Mutating a nanobody against a Zhengella mangrovi peptidase

The target was a peptidase S24/S26A/S26B/S26C domain-containing protein from Zhengella mangrovi: MFPAIEDGSLIYYSRHLPPDVMVNQRAVVQLADGRVFVKIIRPGSRPGFWTLQSVNAQYADILDVVVEWAAPIDWIKPRG

The starting binder was a nanobody, numbered sequentially along its chain: QVQLQESGGGLVQAGGSLRLSCAASAAIDSNYIMGWYRQAPGKERAAAAAANAGGNTLAADSVKGRFTISRDNAKNTVYLQMNSLKPEDTAVYYCAAIDFADEVKFYWGQGTQVTVSS

Backbone model:
Amino acid sequence: MFPAIEDGSLIYYSRHLPPDVMVNQRAVVQLADGRVFVKIIRPGSRPGFWTLQSVNAQYADILDVVVEWAAPIDWIKPRG
Amino acid sequence: QVQLQESGGGLVQAGGSLRLSCAASAAIDSNYIMGWYRQAPGKERAAAAAANAGGNTLAADSVKGRFTISRDNAKNTVYLQMNSLKPEDTAVYYCAAIDFADEVKFYWGQGTQVTVSS
């Protein structure tokens, strides 16, 4: 079922990328336990691990996790 | 924690139109993307159209130009105007609310059947 929403009907579900190509970018990310978040991807404490910074300060960062995939937020386009 | 109620489904002839409505139980703020998904017999549920809070919309290629999503935030309601309907549009149509504030969460309606006769 992953991804359950495929074929590009909603753009963010059709572009699953490795987290290393999304470093320092806001992205949709899936963790190993299946949860999906909007975070900024940063390197973790060691290779293969990532720190996920919250874009909104009221939500906590997630430290040193495995990221299954990342996706750009290009389906939320500004007008223009 | 958002509950969604669809309405407007039914039987329609090919070439006809339907308007689906989806009422949300709570305010749909700037972190929600509202969408319509559909599941045809024997197929997986797929997105048909989506709208963000800022008024940007997307539609699947198979319905582009025929389906128009709109959202009335004052009424907490999302609409799907379906024109030029084809038999292949026959499906259960689900309203979805997607919370993107932090953990991405999907909230689903119960679905409404749309049947397009040839």

All structures were modelled, and all binding outcomes are predictions from those models rather than measurements.

1. Ala101Phe, in the binder's CDR3, was predicted to impair binding. Alanine already rested against target Tyr59, and phenylalanine found no new partner. The pose shifted, perhaps to accommodate the ring. The starting sequence remained the best design so far.

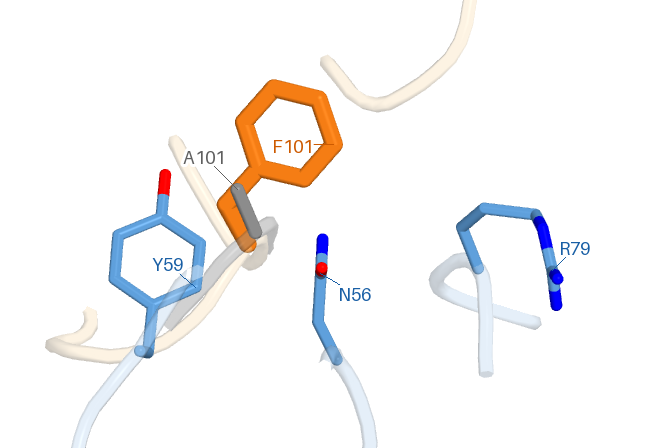
Ala101Phe near target Asn56, Tyr59 and Arg79, with the old side chain gray, the new one orange and target residues blue. Dashes in these pictures mark polar contacts in a single prediction; the text follows the consensus of the predictions, so the two can differ.

2. Glu103Phe, also in CDR3, was predicted to destabilize the complex severely. Glutamate had lain against target Arg35 and Phe37, where its flexible chain and negative charge plausibly suited the arginine. The mutant could not be placed reliably, so the ring's contacts are unknown.

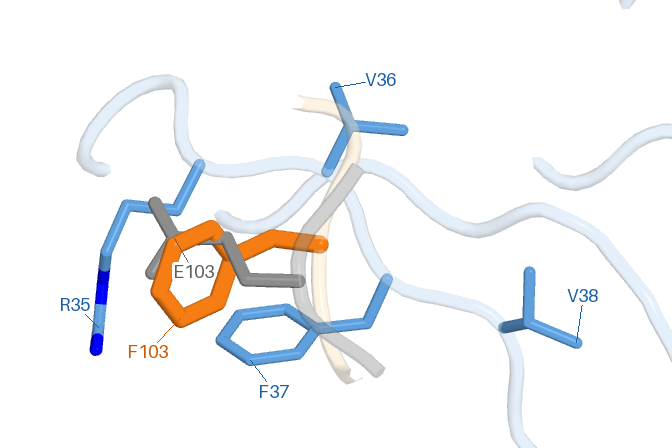
Glu103Phe, overlaid on the earlier pose, with target Arg35, Val36, Phe37 and Val38.

3. With Tyr32Phe/Leu58Arg/Phe100Arg, predicted binding was greatly reduced, and no dependable pose emerged. Tyr32 in CDR1 had made no lasting contact, Leu58 in CDR2 had touched target Trp75, and Phe100 in CDR3 had covered target Val38 and Ile76. A charge on that hydrophobic patch could be costly, but this mutant could not separate the mutations' effects.

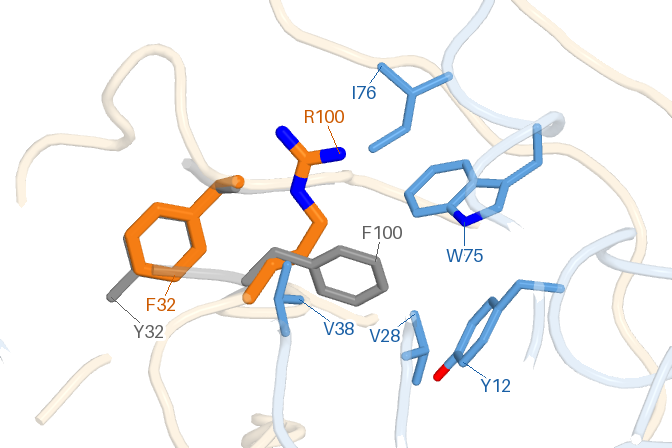
Phe100Arg and Tyr32Phe, overlaid on the earlier pose, with target Tyr12, Val38, Trp75 and Ile76.

4. Gly54Arg/Ile98Arg/Asp102Phe was expected to reduce affinity sharply, and its placement was uncertain. Gly54 in CDR2 had only grazed target Arg79, and Ile98 in CDR3 had no steady partner. Asp102, however, had formed a salt bridge with target Lys39, lain against target Phe37 and Tyr59, and hydrogen-bonded backbone to backbone with target Val38. Losing its charge is one possible cause.

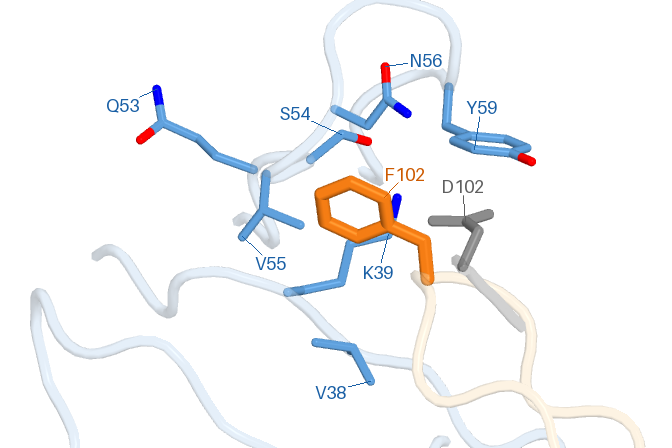
Asp102Phe, overlaid on the earlier pose, with target Val38, Lys39, Ser54 and Tyr59.

5. The Glu103Asp mutant was predicted to bind far more weakly, with no trustworthy pose. Aspartate keeps the charge but is one methylene shorter. Charge alone therefore seemed insufficient here, and glutamate's reach along target Arg35 and Phe37 may matter.

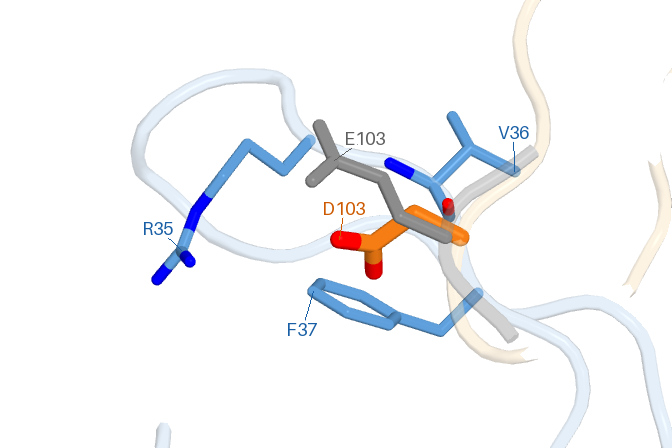
Glu103Asp, overlaid on the earlier pose, with target Arg35, Val36 and Phe37.

6. Phe106Leu, in CDR3, was predicted to improve binding. Phenylalanine had touched target Tyr13, whereas leucine held no steady contact. The pose shifted, and binder Asn52 gained a hydrogen bond to the backbone of target Trp75. The benefit may thus have been indirect, with the nanobody settling differently once the ring was gone. This mutant became the best design so far.

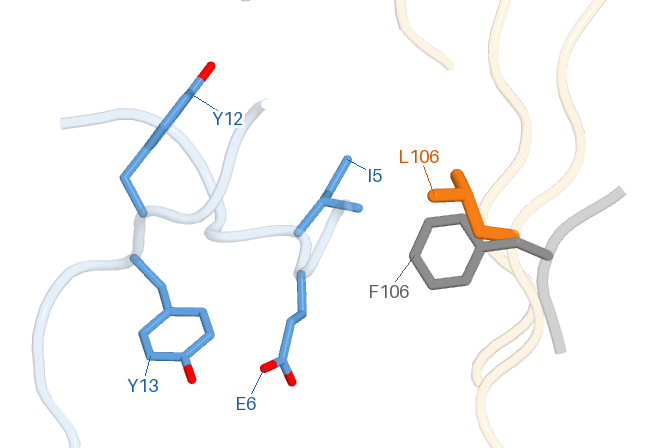
Phe106Leu with target Ile5, Glu6, Tyr12 and Tyr13.

7. Asn56Asp/Leu58Arg/Leu106Arg was expected to enhance affinity. In CDR2, Asp56 stayed against target Trp75, as asparagine had. Arg58 kept leucine's contact with that tryptophan, extended to target Leu10 and Tyr13, and hydrogen-bonded to the Leu10 backbone. Arginine can do both because its long chain ends in a hydrogen-bond donor group. Arg106 formed a salt bridge with target Asp7, and in the shifted pose binder Phe100 gained a backbone hydrogen bond to target Lys77. No mutation could be credited alone, and all three were carried forward in the new best design so far.

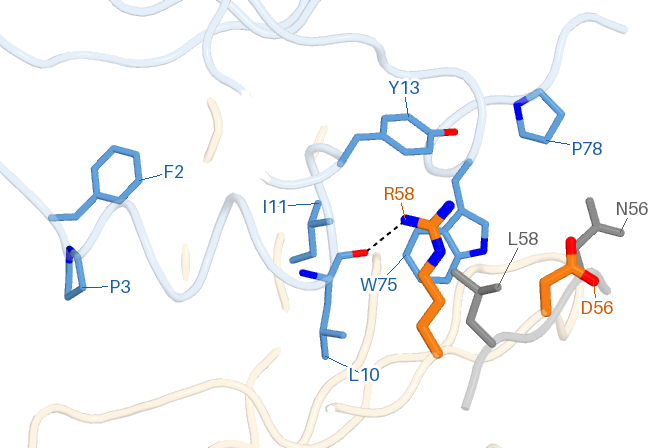
Leu58Arg and Asn56Asp with target Leu10, Ile11, Tyr13 and Trp75.

8. Ala50Ile/Ile98Met/Asp102Ser was predicted to impair binding severely, leaving the pose unresolved. Ala50 in CDR2 had sat against target Trp75, and Ile98 had only brushed target Ile11. Isoleucine might crowd the tryptophan, and serine cannot replace Asp102's salt bridge with target Lys39, but their shares of the loss were unclear.

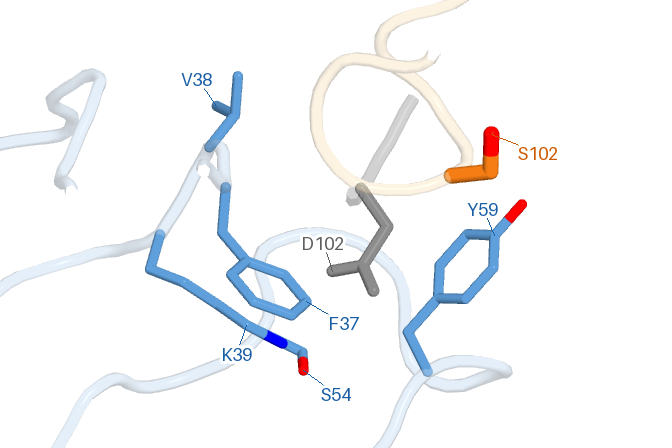
Asp102Ser, overlaid on the earlier pose, with target Phe37, Val38, Lys39 and Tyr59.

9. For Phe100Val, predicted binding was reduced. The ring had spanned target Tyr12, Val38 and Ile76, while valine reached only Ile76, and the backbone bond to target Lys77 disappeared. Binder Asn31 also lost its hydrogen bond to that lysine. Binder Ile33 and Ile98 closed on target Ile11, and binder Asp56 paired with Lys77, but these gains apparently did not compensate.

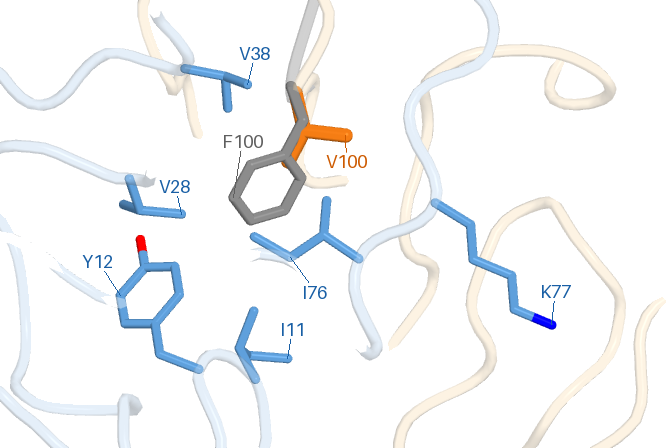
Phe100Val with target Tyr12, Val38, Ile76 and Lys77.

10. Asp56Trp/Ala59Tyr/Ala101Leu was predicted to destabilize the complex greatly. The larger side chains found no new partners: Trp56 still met target Trp75, binder Tyr59 in CDR2 only skimmed target Leu10, and Leu101 still met target Tyr59. The pose moved, separating binder Asn31, Ile33 and Asn52 from target Lys77, Ile76 and Trp75, respectively. Added bulk may have displaced the loops.

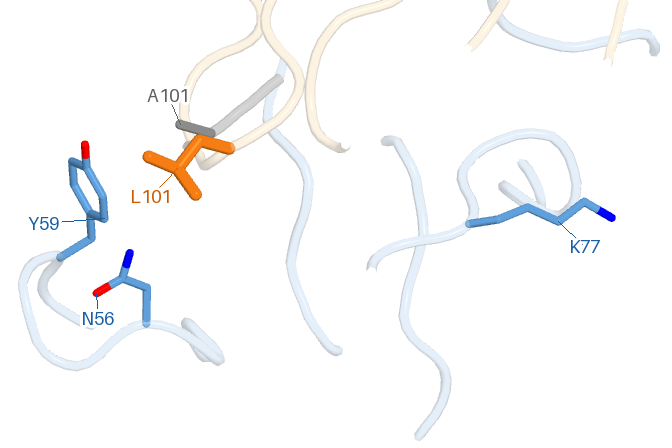
Ala101Leu with target Asn56, Tyr59 and Lys77.

11. Asp56Trp alone was also expected to reduce affinity sharply, so it could have accounted for the preceding result. Contact with target Trp75 persisted, but binder Arg58 lost its bond to the target Leu10 backbone and binder Asn31 its bond to target Lys77. Binder Ile33 traded target Ile76 for Ile11. The large ring seemed to disturb its neighbours.

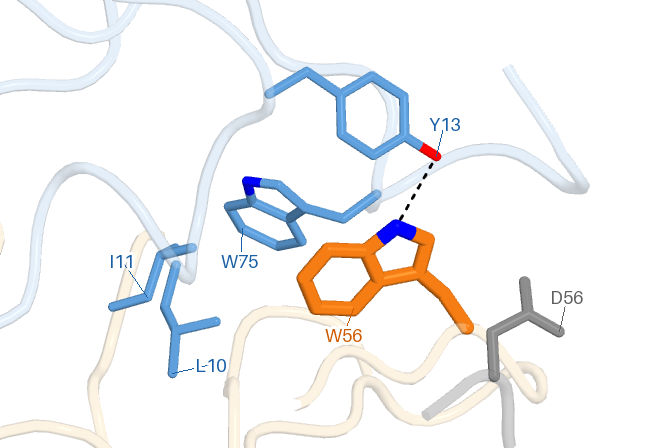
Asp56Trp with target Leu10, Ile11, Tyr13 and Trp75.

12. With Arg106Met, the nanobody was predicted to bind much more weakly. Neutral methionine gave up the salt bridge to target Asp7 and merely grazed target Pro3 and Ile5. Binder Ala50 gained contact with target Ile11, but binder Asn31 and Phe100 lost their bonds to target Lys77, and binder Arg58 left target Tyr13. The charge pair may help hold the wider interface in position.

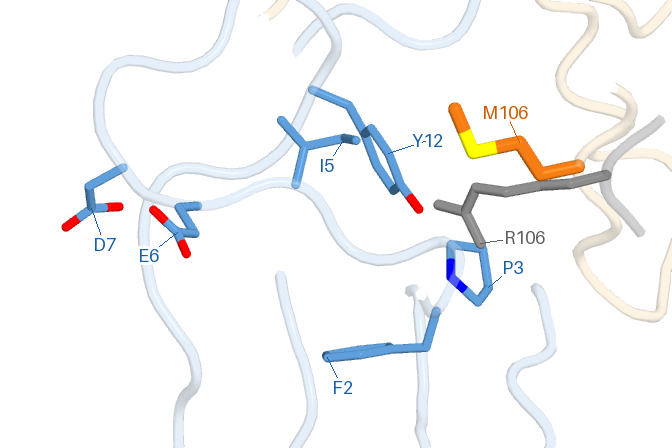
Arg106Met with target Pro3, Ile5 and Asp7.

13. Phe100Glu was predicted to impair binding drastically, and the mutant had no reliable placement. The ring had covered target Tyr12, Val38 and Ile76. A carboxylate on that largely nonpolar surface would probably shed water without gaining enough in return.

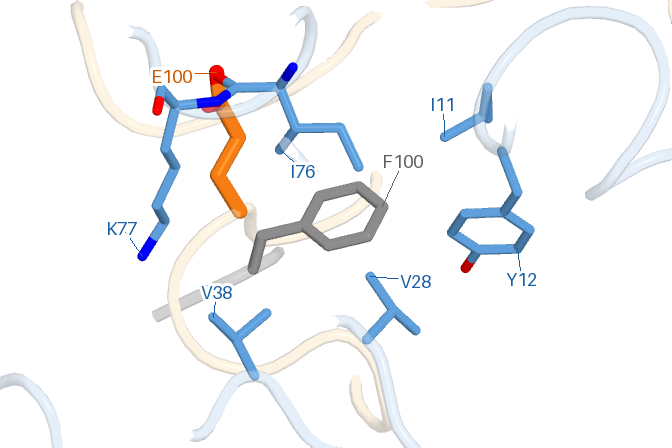
Phe100Glu, overlaid on the earlier pose, with target Tyr12, Val38, Ile76 and Lys77.

14. Asn52Lys, in CDR2, left predicted binding greatly reduced. Like asparagine, lysine touched target Trp75 and hydrogen-bonded to its backbone, so the local contacts did not explain the result. Elsewhere, binder Asn31 and Phe100 lost their bonds to target Lys77, perhaps because the positive charges repelled, and binder Arg58 left target Tyr13. New contacts from binder Ile33 to target Ile11 and binder Arg106 to target Tyr12 did not offset this.

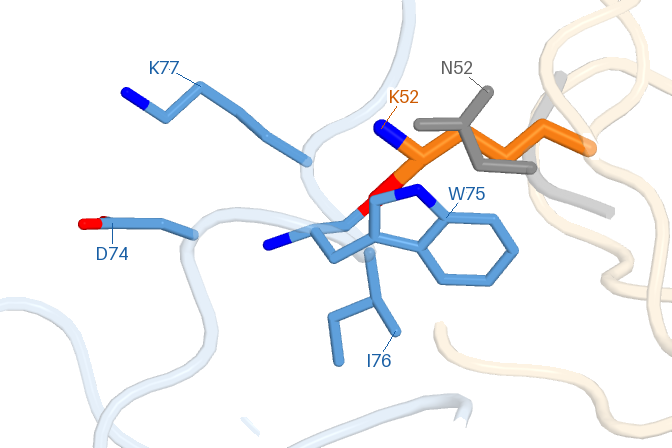
Asn52Lys with target Asp74, Trp75, Ile76 and Lys77.

15. Asn52Asp was likewise predicted to destabilize the complex strongly. Aspartate lacks asparagine's amide donor, and it hardly reached target Trp75, losing the backbone bond. The pose shifted, parting binder Arg58 from target Leu10 and binder Asn31 from target Lys77. With either charge disfavoured, a compact, neutral donor seemed to suit this position.

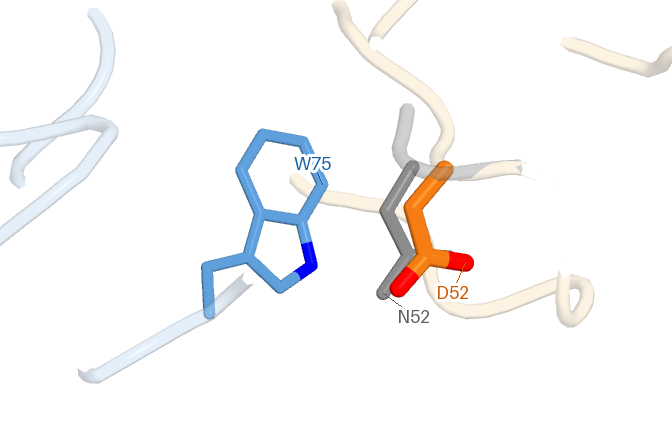
Asn52Asp with target Trp75.

16. Asp102Ser by itself was expected to reduce affinity severely, and no credible pose was found. Serine could in principle keep the backbone bond to target Val38, but not the salt bridge to target Lys39. This pointed to the acidic side chain, and the mutation could alone have explained the outcome of mutant 8.

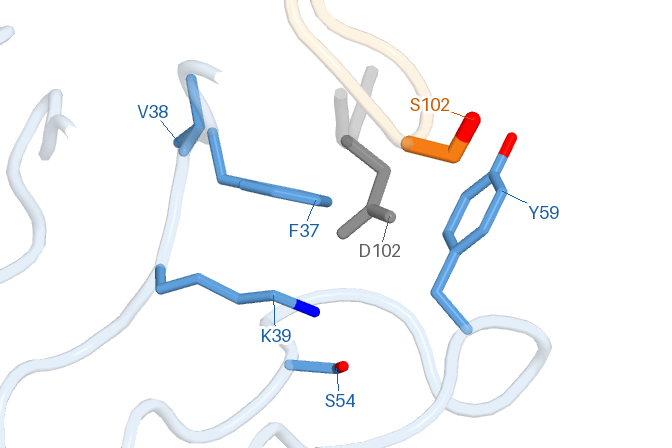
Asp102Ser, overlaid on the earlier pose, with target Val38, Lys39, Ser54 and Tyr59.

17. The Phe100Thr mutant was predicted to bind more weakly. Like valine, threonine retained only target Ile76. Binder Ile33 and Ile98 met target Ile11, and binder Asp102 hydrogen-bonded to target Ser54, while binder Asn31 lost target Lys77 and binder Arg58 lost target Tyr13. Small neutral residues seemed to underfill this site, though they cost less than glutamate.

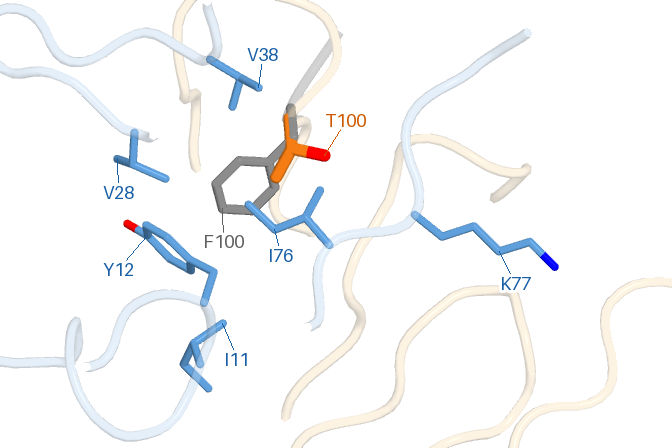
Phe100Thr with target Tyr12, Val38, Ile76 and Lys77.

18. Asp56Leu was predicted to impair binding. Leucine still touched target Trp75, and binder Ile33 and Ile98 gained contact with target Ile11, but binder Arg58 again left target Tyr13. The penalty was milder than with tryptophan, suggesting that hydrophobic bulk here brings little and unsettles the nearby arginine.

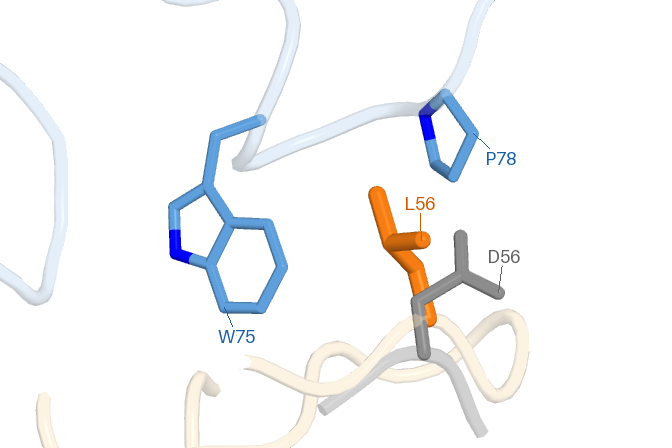
Asp56Leu with target Trp75 and Pro78.

The best design overall was mutant 7, which differed from the start by Asn56Asp/Leu58Arg/Phe106Arg. It was predicted to bind much more tightly than the starting nanobody, with a confidently modelled interface.

Its sequence was: QVQLQESGGGLVQAGGSLRLSCAASAAIDSNYIMGWYRQAPGKERAAAAAANAGGDTRAADSVKGRFTISRDNAKNTVYLQMNSLKPEDTAVYYCAAIDFADEVKRYWGQGTQVTVSS

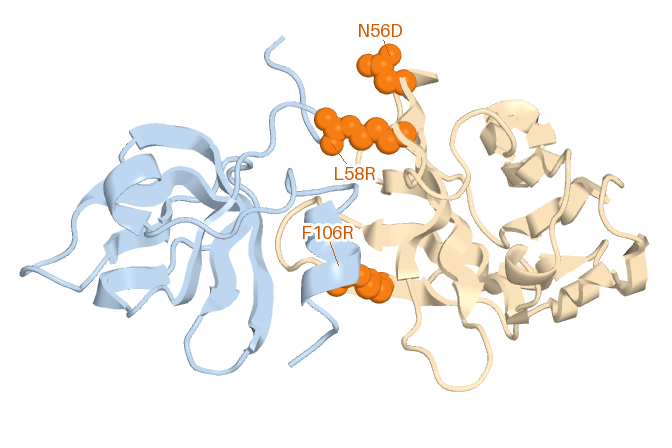
The final complex, with the target pale blue, the binder pale orange and the side chains that differ from the start as orange spheres.

For this target, the predictions favor a CDR3 that runs along the strand from target Arg35 to Lys39, held by backbone bonds from binder Asp102 and Val104. They favor aspartate at binder position 102 for target Lys39, glutamate's full length at 103 beside target Arg35 and Phe37, and a large hydrophobic ring at 100 over target Tyr12, Val38 and Ile76. Arginine is preferred at 106, where it pairs with target Asp7.

Around target Trp75, they favor neutral asparagine at binder position 52 and a small polar residue at 56. Arginine at 58 bridges to target Leu10 and Tyr13, although its contribution was never isolated. The changes to avoid are added bulk at 56 or 101, a charge at 52, a small or acidic residue at 100, and replacement of either CDR3 acid. Extra contact with target Ile11 appeared repeatedly in mutants predicted to bind more weakly, so it seems a poor trade for the contacts with target Lys77 and Tyr13.